The target is an XRE family transcriptional regulator from Actinomycetes, possibly just one domain of it.

Target sequence: MTNHPAVEQVASEVRAAMARKRKTANDLASVLKMSPHTAGSRLNAKVPFNVVEIDVIARWLDVDPATLLPSMQALAPSSPAGAA

Starting nanobody, numbered sequentially along the chain: QVQLVESGGGSVQAGGSLRLSCAASGTTFSTYVLGWFRQAPGKEREGVAALLLLLGLTYYADSVKGRFTVSLDNAKNTVYLQMNSLKPEDTALYYCAARDPNTSVAFTEEFIDYWGQGTQVTVSA

Here is the predicted structure of the unmutated complex.
Amino acid sequence: MTNHPAVEQVASEVRAAMARKRKTANDLASVLKMSPHTAGSRLNAKVPFNVVEIDVIARWLDVDPATLLPSMQALAPSSPAGAA
Amino acid sequence: QVQLVESGGGSVQAGGSLRLSCAASGTTFSTYVLGWFRQAPGKEREGVAALLLLLGLTYYADSVKGRFTVSLDNAKNTVYLQMNSLKPEDTALYYCAARDPNTSVAFTEEFIDYWGQGTQVTVSA
Repeated sequence: MTNHPAVEQVASEVRAAMARKRKTANDLASVLKMSPHTAGSRLNAKVPFNVVEIDVIARWLDVDPATLLPSMQALAPSSPAGAA
Repeated sequence: QVQLVESGGGSVQAGGSLRLSCAASGTTFSTYVLGWFRQAPGKEREGVAALLLLLGLTYYADSVKGRFTVSLDNAKNTVYLQMNSLKPEDTALYYCAARDPNTSVAFTEEFIDYWGQGTQVTVSA
């Protein structure tokens, strides 16, 4: 099963932020009030996180939500790749 | 259900300004991912700006950063795109776009749930 790149990018940032704060998939399931299976589907980019879930996660991990959303694929990023 | 109607397009000389409006009906915008796309003739449609109100975030394409501002008037349920210091390369058909908050935070063309009909912006040298 091929995951959508934009969904994978968000999930990867969430996994990285959780790892830095030593949080597990079971911790995520608890904070989002979902089963470990359901939380795992989001972490593996099989189901996208929604806006409300990202808001909860950012507050839970005490991070700026912008760090979890590094790219909106429809928008050109401000990175050197877009520079003339 | 949800309808998006753009207005405010037109012709302007380079260096000029325009403000596009996108009036929404059928829902309130407070949790949606909202934004603007544009398509120049012979080119792919590209994202211009996005607004994620719940998260307090805005995103801009590099080519418009510092010149364009996206905003929302909750009382009028209307999203605006203020375009300043316009250039000929900004000439395009501009589309308002909205994404249901329950599907994804990603604001890419294939995840957009609702599109407006588009409003033409023409910037002459």

All structures and binding outcomes here are predicted from computer models of the complex, and none is measured.

## Mutant 1: positions 50, 59 and 106

In the starting design, our first baseline, Ala50 in CDR2 grazes target Met72 and Leu75, while Tyr59 rests on both and hydrogen-bonds to the backbone of target Leu69. Ala106 in CDR3 brushes target Ala6. What comes of changing Ala50 to Ile, Tyr59 to Met and Ala106 to Leu?

Result: The mutant ranks higher and becomes the baseline. Ile50 meets target Met72, Met59 covers Ser71, Met72 and Leu75, and Leu106 reaches His4 and Val7. Added nonpolar contact probably outweighs the lost hydrogen bond, though no single replacement can take the credit.

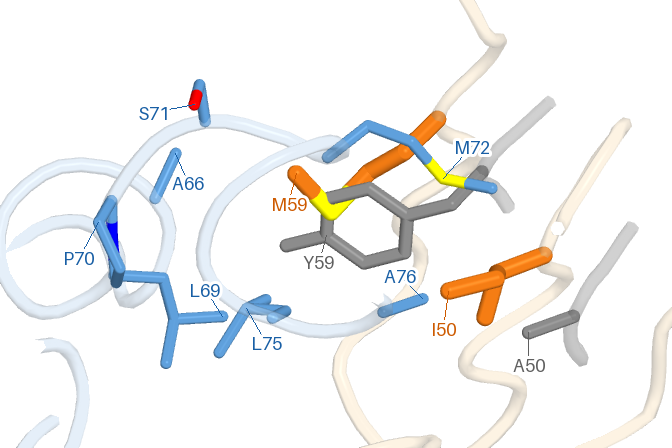
Tyr59 to Met and Ala50 to Ile near target Ser71, Met72 and Leu75, with old side chains gray, new ones orange and target residues blue. In every panel, a dashed line is a polar contact in that particular model; the text goes by what most predictions agree on, which may be fewer bonds.

## Mutant 2: position 55

The binder's Leu55, in CDR2, nestles against target Val51, Ile54, Asp55 and Pro65. How does Leu55 to Tyr fare?

Result: It is a poorer predicted binder. Tyrosine keeps those partners, adds target Leu69 and hydrogen-bonds to the backbone of Val51, so the contacts don't explain the drop. The ring may fit less comfortably than leucine.

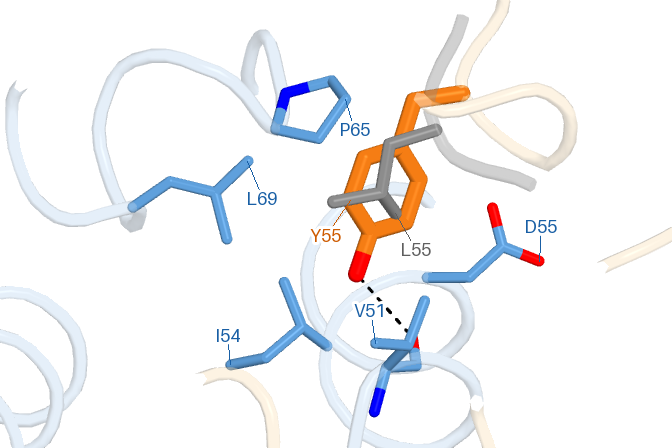
Leu55 to Tyr among target Val51, Ile54, Asp55, Pro65 and Leu69.

## Mutant 3: positions 50, 54 and 106

In CDR2, Ile50 touches target Met72, and Leu54 lies against target Val51, Val52 and Asp55. Leu106 contacts target His4 and Val7. What about Ile50 to Tyr, Leu54 to Asn and Leu106 to Val?

Result: The calculation strongly disfavors them and yields no reliable complex. Crowding at 50, polarity at 54 or shorter reach at 106 could each contribute.

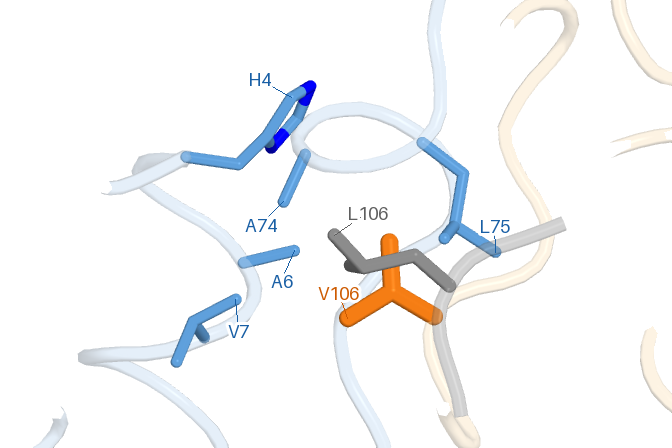
Leu106 to Val near target His4, Ala6 and Val7.

## Mutant 4: positions 101, 103 and 109

In CDR3, Pro101 touches target Val51 and Val52 and shares a backbone hydrogen bond with Val51. Thr103 skims target Asn50, and Glu109 skims Ser79. How do Pro101 to Gln, Thr103 to Val and Glu109 to Leu compare?

Result: They are predicted to improve binding, and all three enter the baseline. Gln101 preserves proline's contacts and Val103 remains peripheral, while Leu109 settles against target Ser79 and the binder's Thr108 gains His4. A closer fit along CDR3 may be the shared benefit.

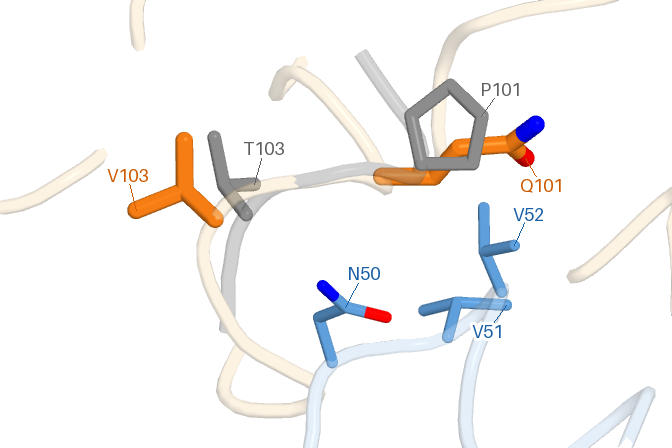
Pro101 to Gln and Thr103 to Val beside target Asn50, Val51 and Val52.

## Mutant 5: position 106

Leu106 sits against target His4 and Val7. What does Leu106 to Asn, similar in size but polar, do?

Result: It ranks far lower. Asn106 touches target Pro48 instead, the binder shifts, and Gln101 loses its backbone bond to target Val51. An amide is probably a poor substitute for leucine's hydrophobic contact with Val7.

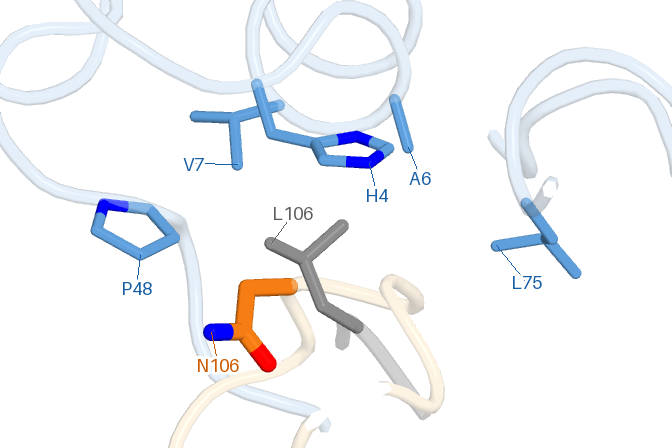
Leu106 to Asn with target His4, Val7 and Pro48.

## Mutant 6: positions 50, 101 and 103

Ile50 contacts target Met72, Gln101 contacts Val51 and Val52, and Val103 lies just within reach of Asn50. What if the starting residues return, with Ile50 to Ala, Gln101 to Pro and Val103 to Thr?

Result: This mutant is much inferior by the score. Ala50 still reaches target Met72 and Pro101 keeps the backbone bond, but Pro101 loses target Val52 and Leu106 loses His4. At least one of the three displaced residues seems to matter.

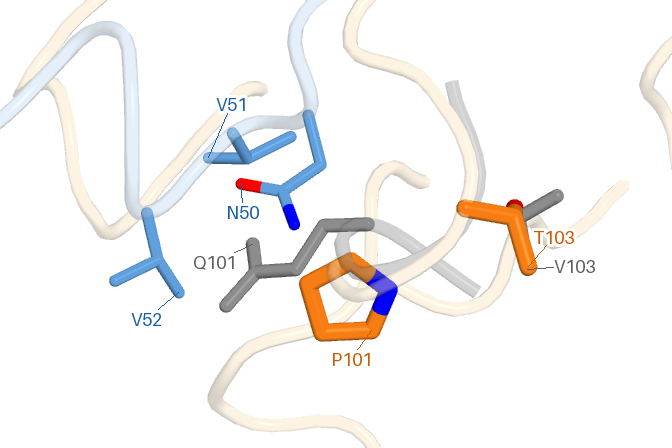
Gln101 to Pro and Val103 to Thr beside target Asn50, Val51 and Val52.

## Mutant 7: positions 50, 57 and 106

Ile50 leans on target Met72, CDR2's Leu57 on Ala66, and Leu106 on His4 and Val7. How do Ile50 to Leu, Leu57 to Trp and Leu106 to Met perform?

Result: They are predicted to impair binding severely, and the binder cannot be placed with confidence. All three remain hydrophobic, so shape may be the problem, with bulky tryptophan one suspect.

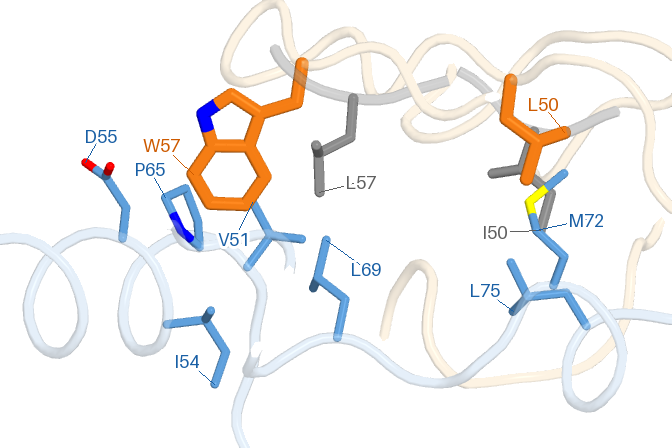
Leu57 to Trp and Ile50 to Leu near target Pro65, Leu69 and Met72.

## Mutant 8: positions 57, 104 and 107

Leu57 touches target Ala66. In CDR3, Ser104 grazes target Pro48 through Val51, and Phe107 bonds backbone to backbone with target Leu75. What follows from Leu57 to Ile, Ser104 to Lys and Phe107 to Gly?

Result: The mutant is a much poorer predicted binder. Ile57 adds target Pro65 and Leu69, but Lys104 makes only glancing contact, and the backbone bonds from positions 101 and 107 disappear. Glycine's flexibility may loosen CDR3.

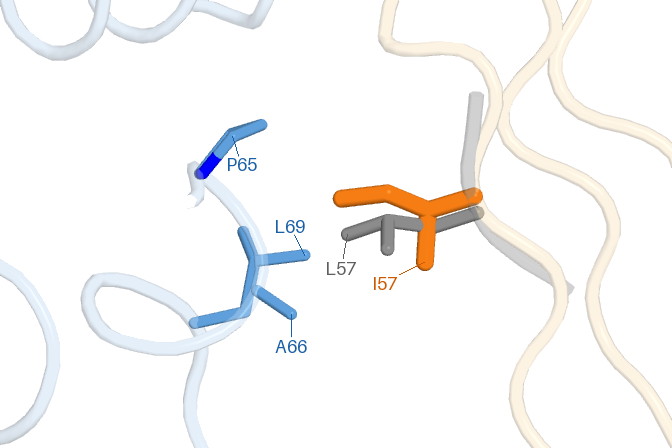
Leu57 to Ile with target Pro65, Ala66 and Leu69.

## Mutant 9: position 110

Glu110 in CDR3 has no lasting contact with the target in the baseline. What is the effect of Glu110 to Leu?

Result: It is heavily disfavored by the calculation. Leucine finds no steady partner either, while Val105 and Phe107 lose their hold on target Leu75, and Thr108 on His4. Glutamate may support the loop indirectly.

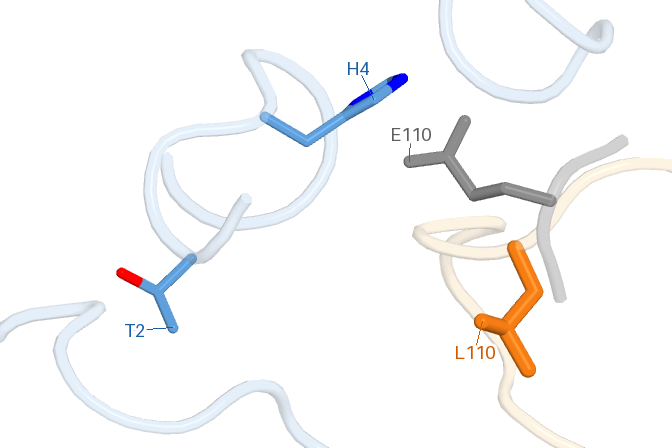
Glu110 to Leu near target Thr2 and His4.

## Mutant 10: position 55

Leu55 spans target Val51, Ile54, Asp55 and Pro65. Where does Leu55 to Val rank?

Result: It ranks lower. Valine retains target Asp55 and Pro65 but loses Val51 and Ile54, probably because it is too short to reach them.

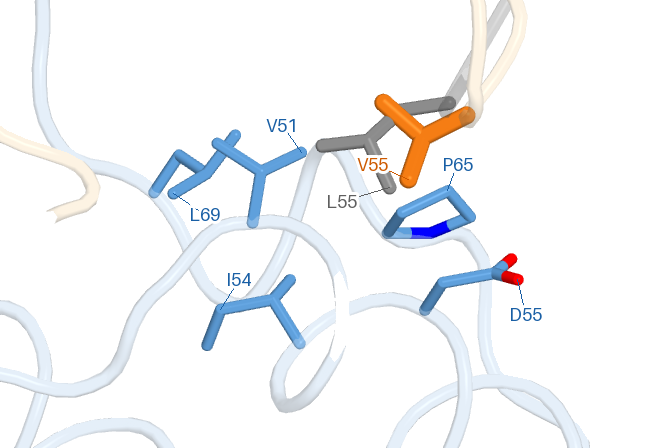
Leu55 to Val among target Val51, Ile54, Asp55 and Pro65.

## Mutant 11: positions 101, 107 and 108

Gln101 and Phe107 form backbone bonds with target Val51 and Leu75, respectively, and Thr108 touches target His4 and Pro77. What happens with Gln101 to Asp, Phe107 to Leu and Thr108 to Val?

Result: Predicted binding is greatly impaired. The binder moves, both bonds vanish, and Val108 keeps only target His4. Charged aspartate may be ill suited to the target's Val51 and Val52, though its effect is not isolated.

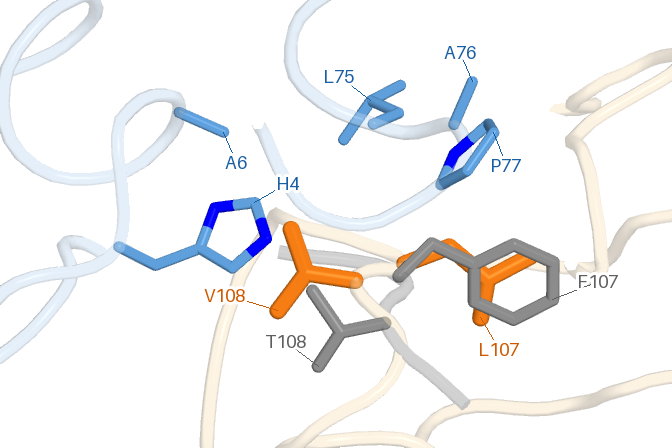
Thr108 to Val and Phe107 to Leu near target His4, Leu75 and Pro77.

## Mutant 12: position 55

Leu55 contacts target Val51, Ile54, Asp55 and Pro65. How does an isomer compare, in Leu55 to Ile?

Result: It is far inferior by the score. Like valine, isoleucine holds only target Asp55 and Pro65. Both branch next to the backbone, which suggests that shape matters beyond size, although the contacts don't show why isoleucine suffers more.

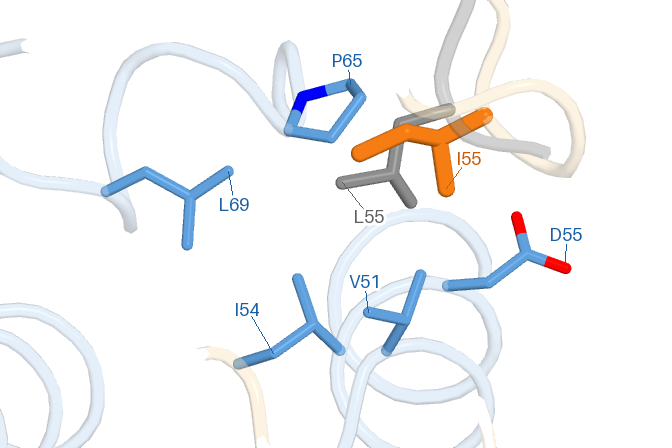
Leu55 to Ile among target Val51, Ile54, Asp55 and Pro65.

## Mutant 13: position 55

The baseline now carries Gln101, Val103 and Leu109, with Leu55 still against target Val51, Ile54, Asp55 and Pro65. How does Leu55 to Tyr fare in this setting?

Result: It ranks far lower, this time without a dependable model of the complex. The revised CDR3 may leave less freedom to accommodate a ring.

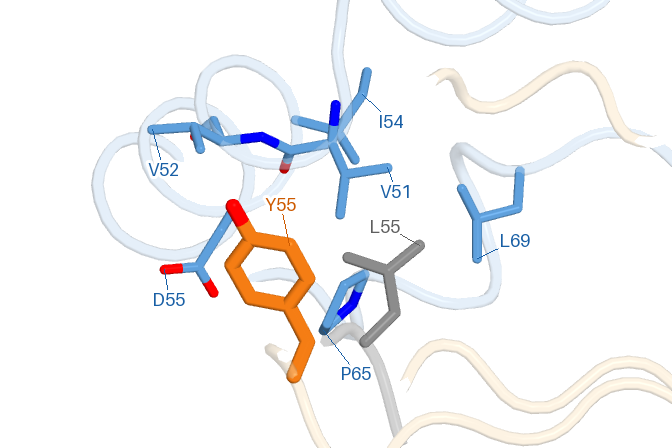
Leu55 to Tyr near target Val51, Ile54, Pro65 and Leu69.

## Mutant 14: positions 52, 101 and 103

Leu52 in CDR2 brushes target Val51 and Leu69, Gln101 holds Val51 and Val52, and Val103 skims Asn50. What do Leu52 to Pro, Gln101 to Thr and Val103 to Pro bring?

Result: The calculation strongly disfavors the mutant and leaves its placement uncertain. Proline restricts the backbone and removes a hydrogen-bond donor, so either loop could be distorted.

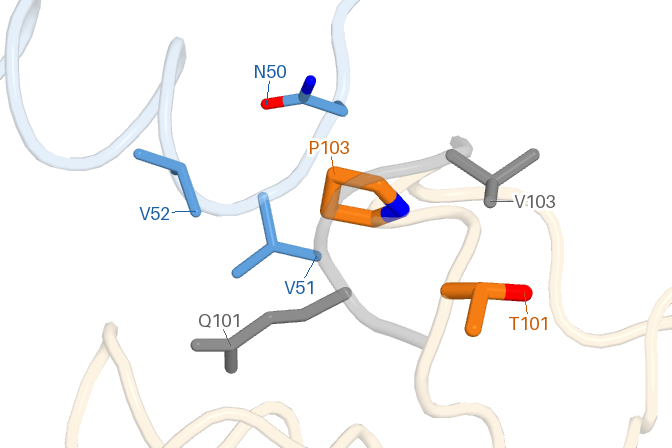
Gln101 to Thr and Val103 to Pro, overlaid on the baseline's pose beside target Asn50, Val51 and Val52.

## Mutant 15: position 55

Leu55 adjoins target Val51, Ile54, Asp55 and Pro65. What does a charge do here, with Leu55 to Glu?

Result: It is a far poorer predicted binder, with no trustworthy binding geometry. Glutamate would bring a negative charge into a mostly hydrophobic patch beside the target's Asp55, a likely mismatch.

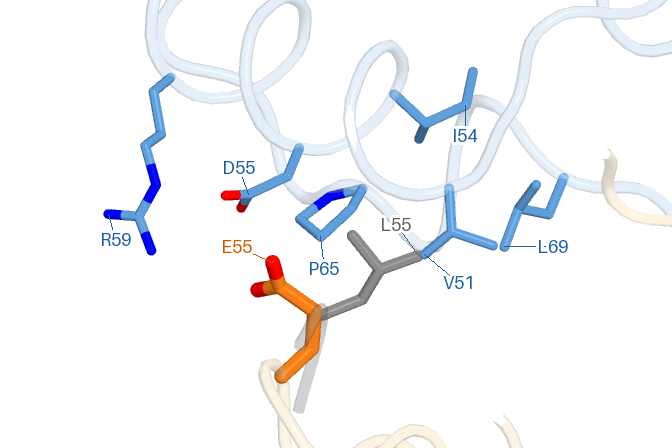
Leu55 to Glu, overlaid on the baseline's pose near target Val51, Ile54, Asp55 and Arg59.

## Mutant 16: positions 54, 105 and 111

Leu54 meets target Val51, Val52 and Asp55. In CDR3, Val105 touches target Val51 and Leu75 and shares a backbone bond with Phe49, while Phe111 grazes target Met1. What about Leu54 to Tyr, Val105 to Trp and Phe111 to Trp?

Result: The mutant is inferior by the score. Tyr54 keeps leucine's partners, but Trp105 trades its own for target Asn50, and Trp111 has none. The binder shifts, and Leu55 loses target Ile54 and Pro65, perhaps displaced by the added bulk.

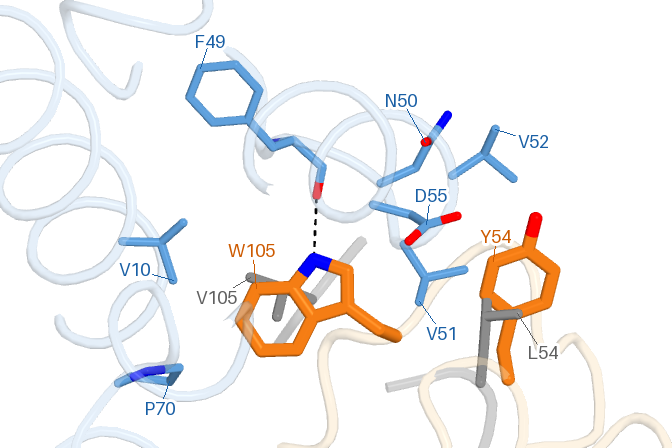
Val105 to Trp and Leu54 to Tyr near target Phe49, Asn50, Val51 and Asp55.

## Mutant 17: position 110

Glu110 has no steady partner on the target. What does reversing its charge, Glu110 to Arg, do?

Result: It is predicted to impair binding sharply, and no convincing complex emerges. Leucine also did badly here, so the negative charge may matter, but direct contacts offer no explanation.

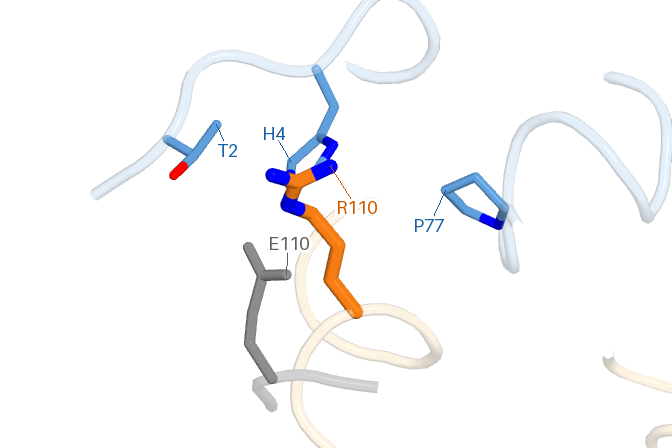
Glu110 to Arg, overlaid on the baseline's pose near target Thr2, His4 and Pro77.

## Mutant 18: positions 57, 104 and 109

Leu57 rests on target Ala66, Ser104 skirts Pro48 through Val51, and Leu109 contacts Ser79. How do Leu57 to Arg, Ser104 to Pro and Leu109 to Tyr compare?

Result: They rank much lower. Arg57 forms a salt bridge with target Asp64 and Pro104 meets Pro48, but Tyr109 leaves target Ser79 and the backbone bond to Val51 passes from Gln101 to Val103. A rearranged CDR3 probably costs more than the salt bridge supplies.

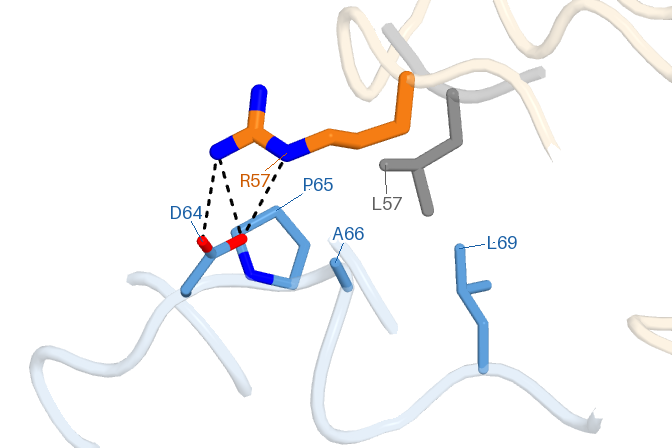
Leu57 to Arg with target Asp64, Ala66 and Leu69.

## Mutant 19: position 99

Arg99 in CDR3 makes no persistent contact with the target. What comes of Arg99 to Gln?

Result: The calculation favors it, and it joins the baseline. Gln99 also stays clear of the target, while Val105 exchanges its contact with target Val51 for one with Phe49. Removing the charge may help the loop settle, but the contacts leave the reason open.

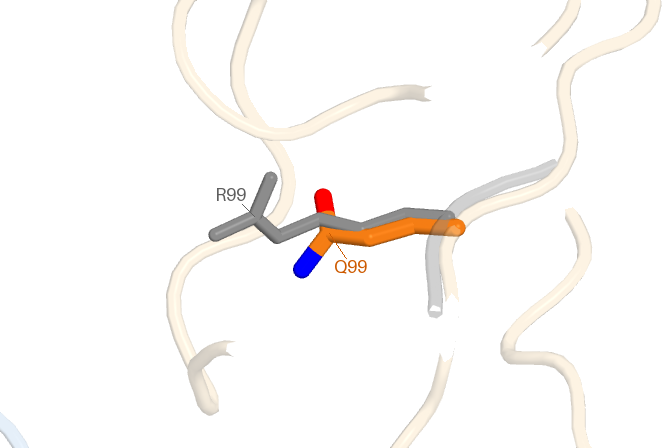
Arg99 to Gln, with no target residue close enough to be drawn.

## What this target wants

Mutant 19 is the best design overall, ranking far above the start with a confidently modeled interface. It carries Ile50, Met59, Gln99, Gln101, Val103, Leu106 and Leu109.

Final sequence: QVQLVESGGGSVQAGGSLRLSCAASGTTFSTYVLGWFRQAPGKEREGVAILLLLLGLTMYADSVKGRFTVSLDNAKNTVYLQMNSLKPEDTALYYCAAQDQNVSVLFTLEFIDYWGQGTQVTVSA

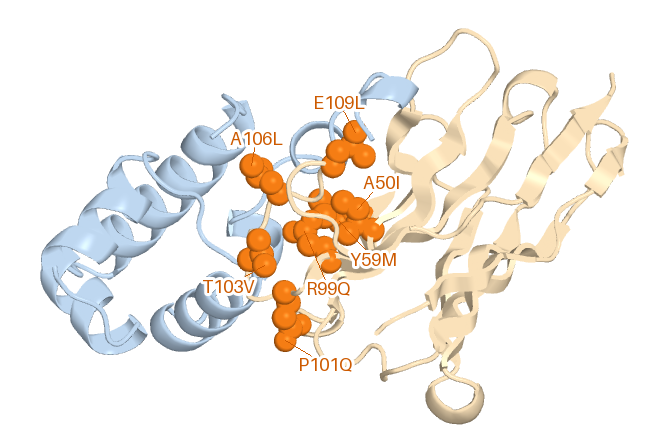
The final complex, with the target pale blue, the binder pale orange and side chains that differ from the start as orange spheres.

The predictions favor a CDR2 of well-fitted nonpolar side chains. Leu55, against target Val51, Ile54, Asp55 and Pro65, is the clearest case, outranking Tyr, Val, Ile and Glu. Leu52, Leu54 and Leu57 extend that patch, while Ile50 and Met59 cover target Met72, though these were only varied in combinations.

In CDR3, they favor leucine at 106 against target His4 and Val7, and a loop shape that preserves the backbone bonds from Gln101, Val105 and Phe107 to target Val51, Phe49 and Leu75. Leu109 and framework residues Phe37, Glu44 and Arg45 hold the target's tail from Ala76 to Pro80. Away from direct contact, glutamate is preferred at 110, and glutamine over arginine at 99.

The predictions argue against charge, rings or branching next to the backbone at 55, against asparagine at 106, and, less directly, against new prolines, glycine or tryptophan in these loops. An extra hydrogen bond or salt bridge does not guarantee better predicted binding when the surrounding fit changes.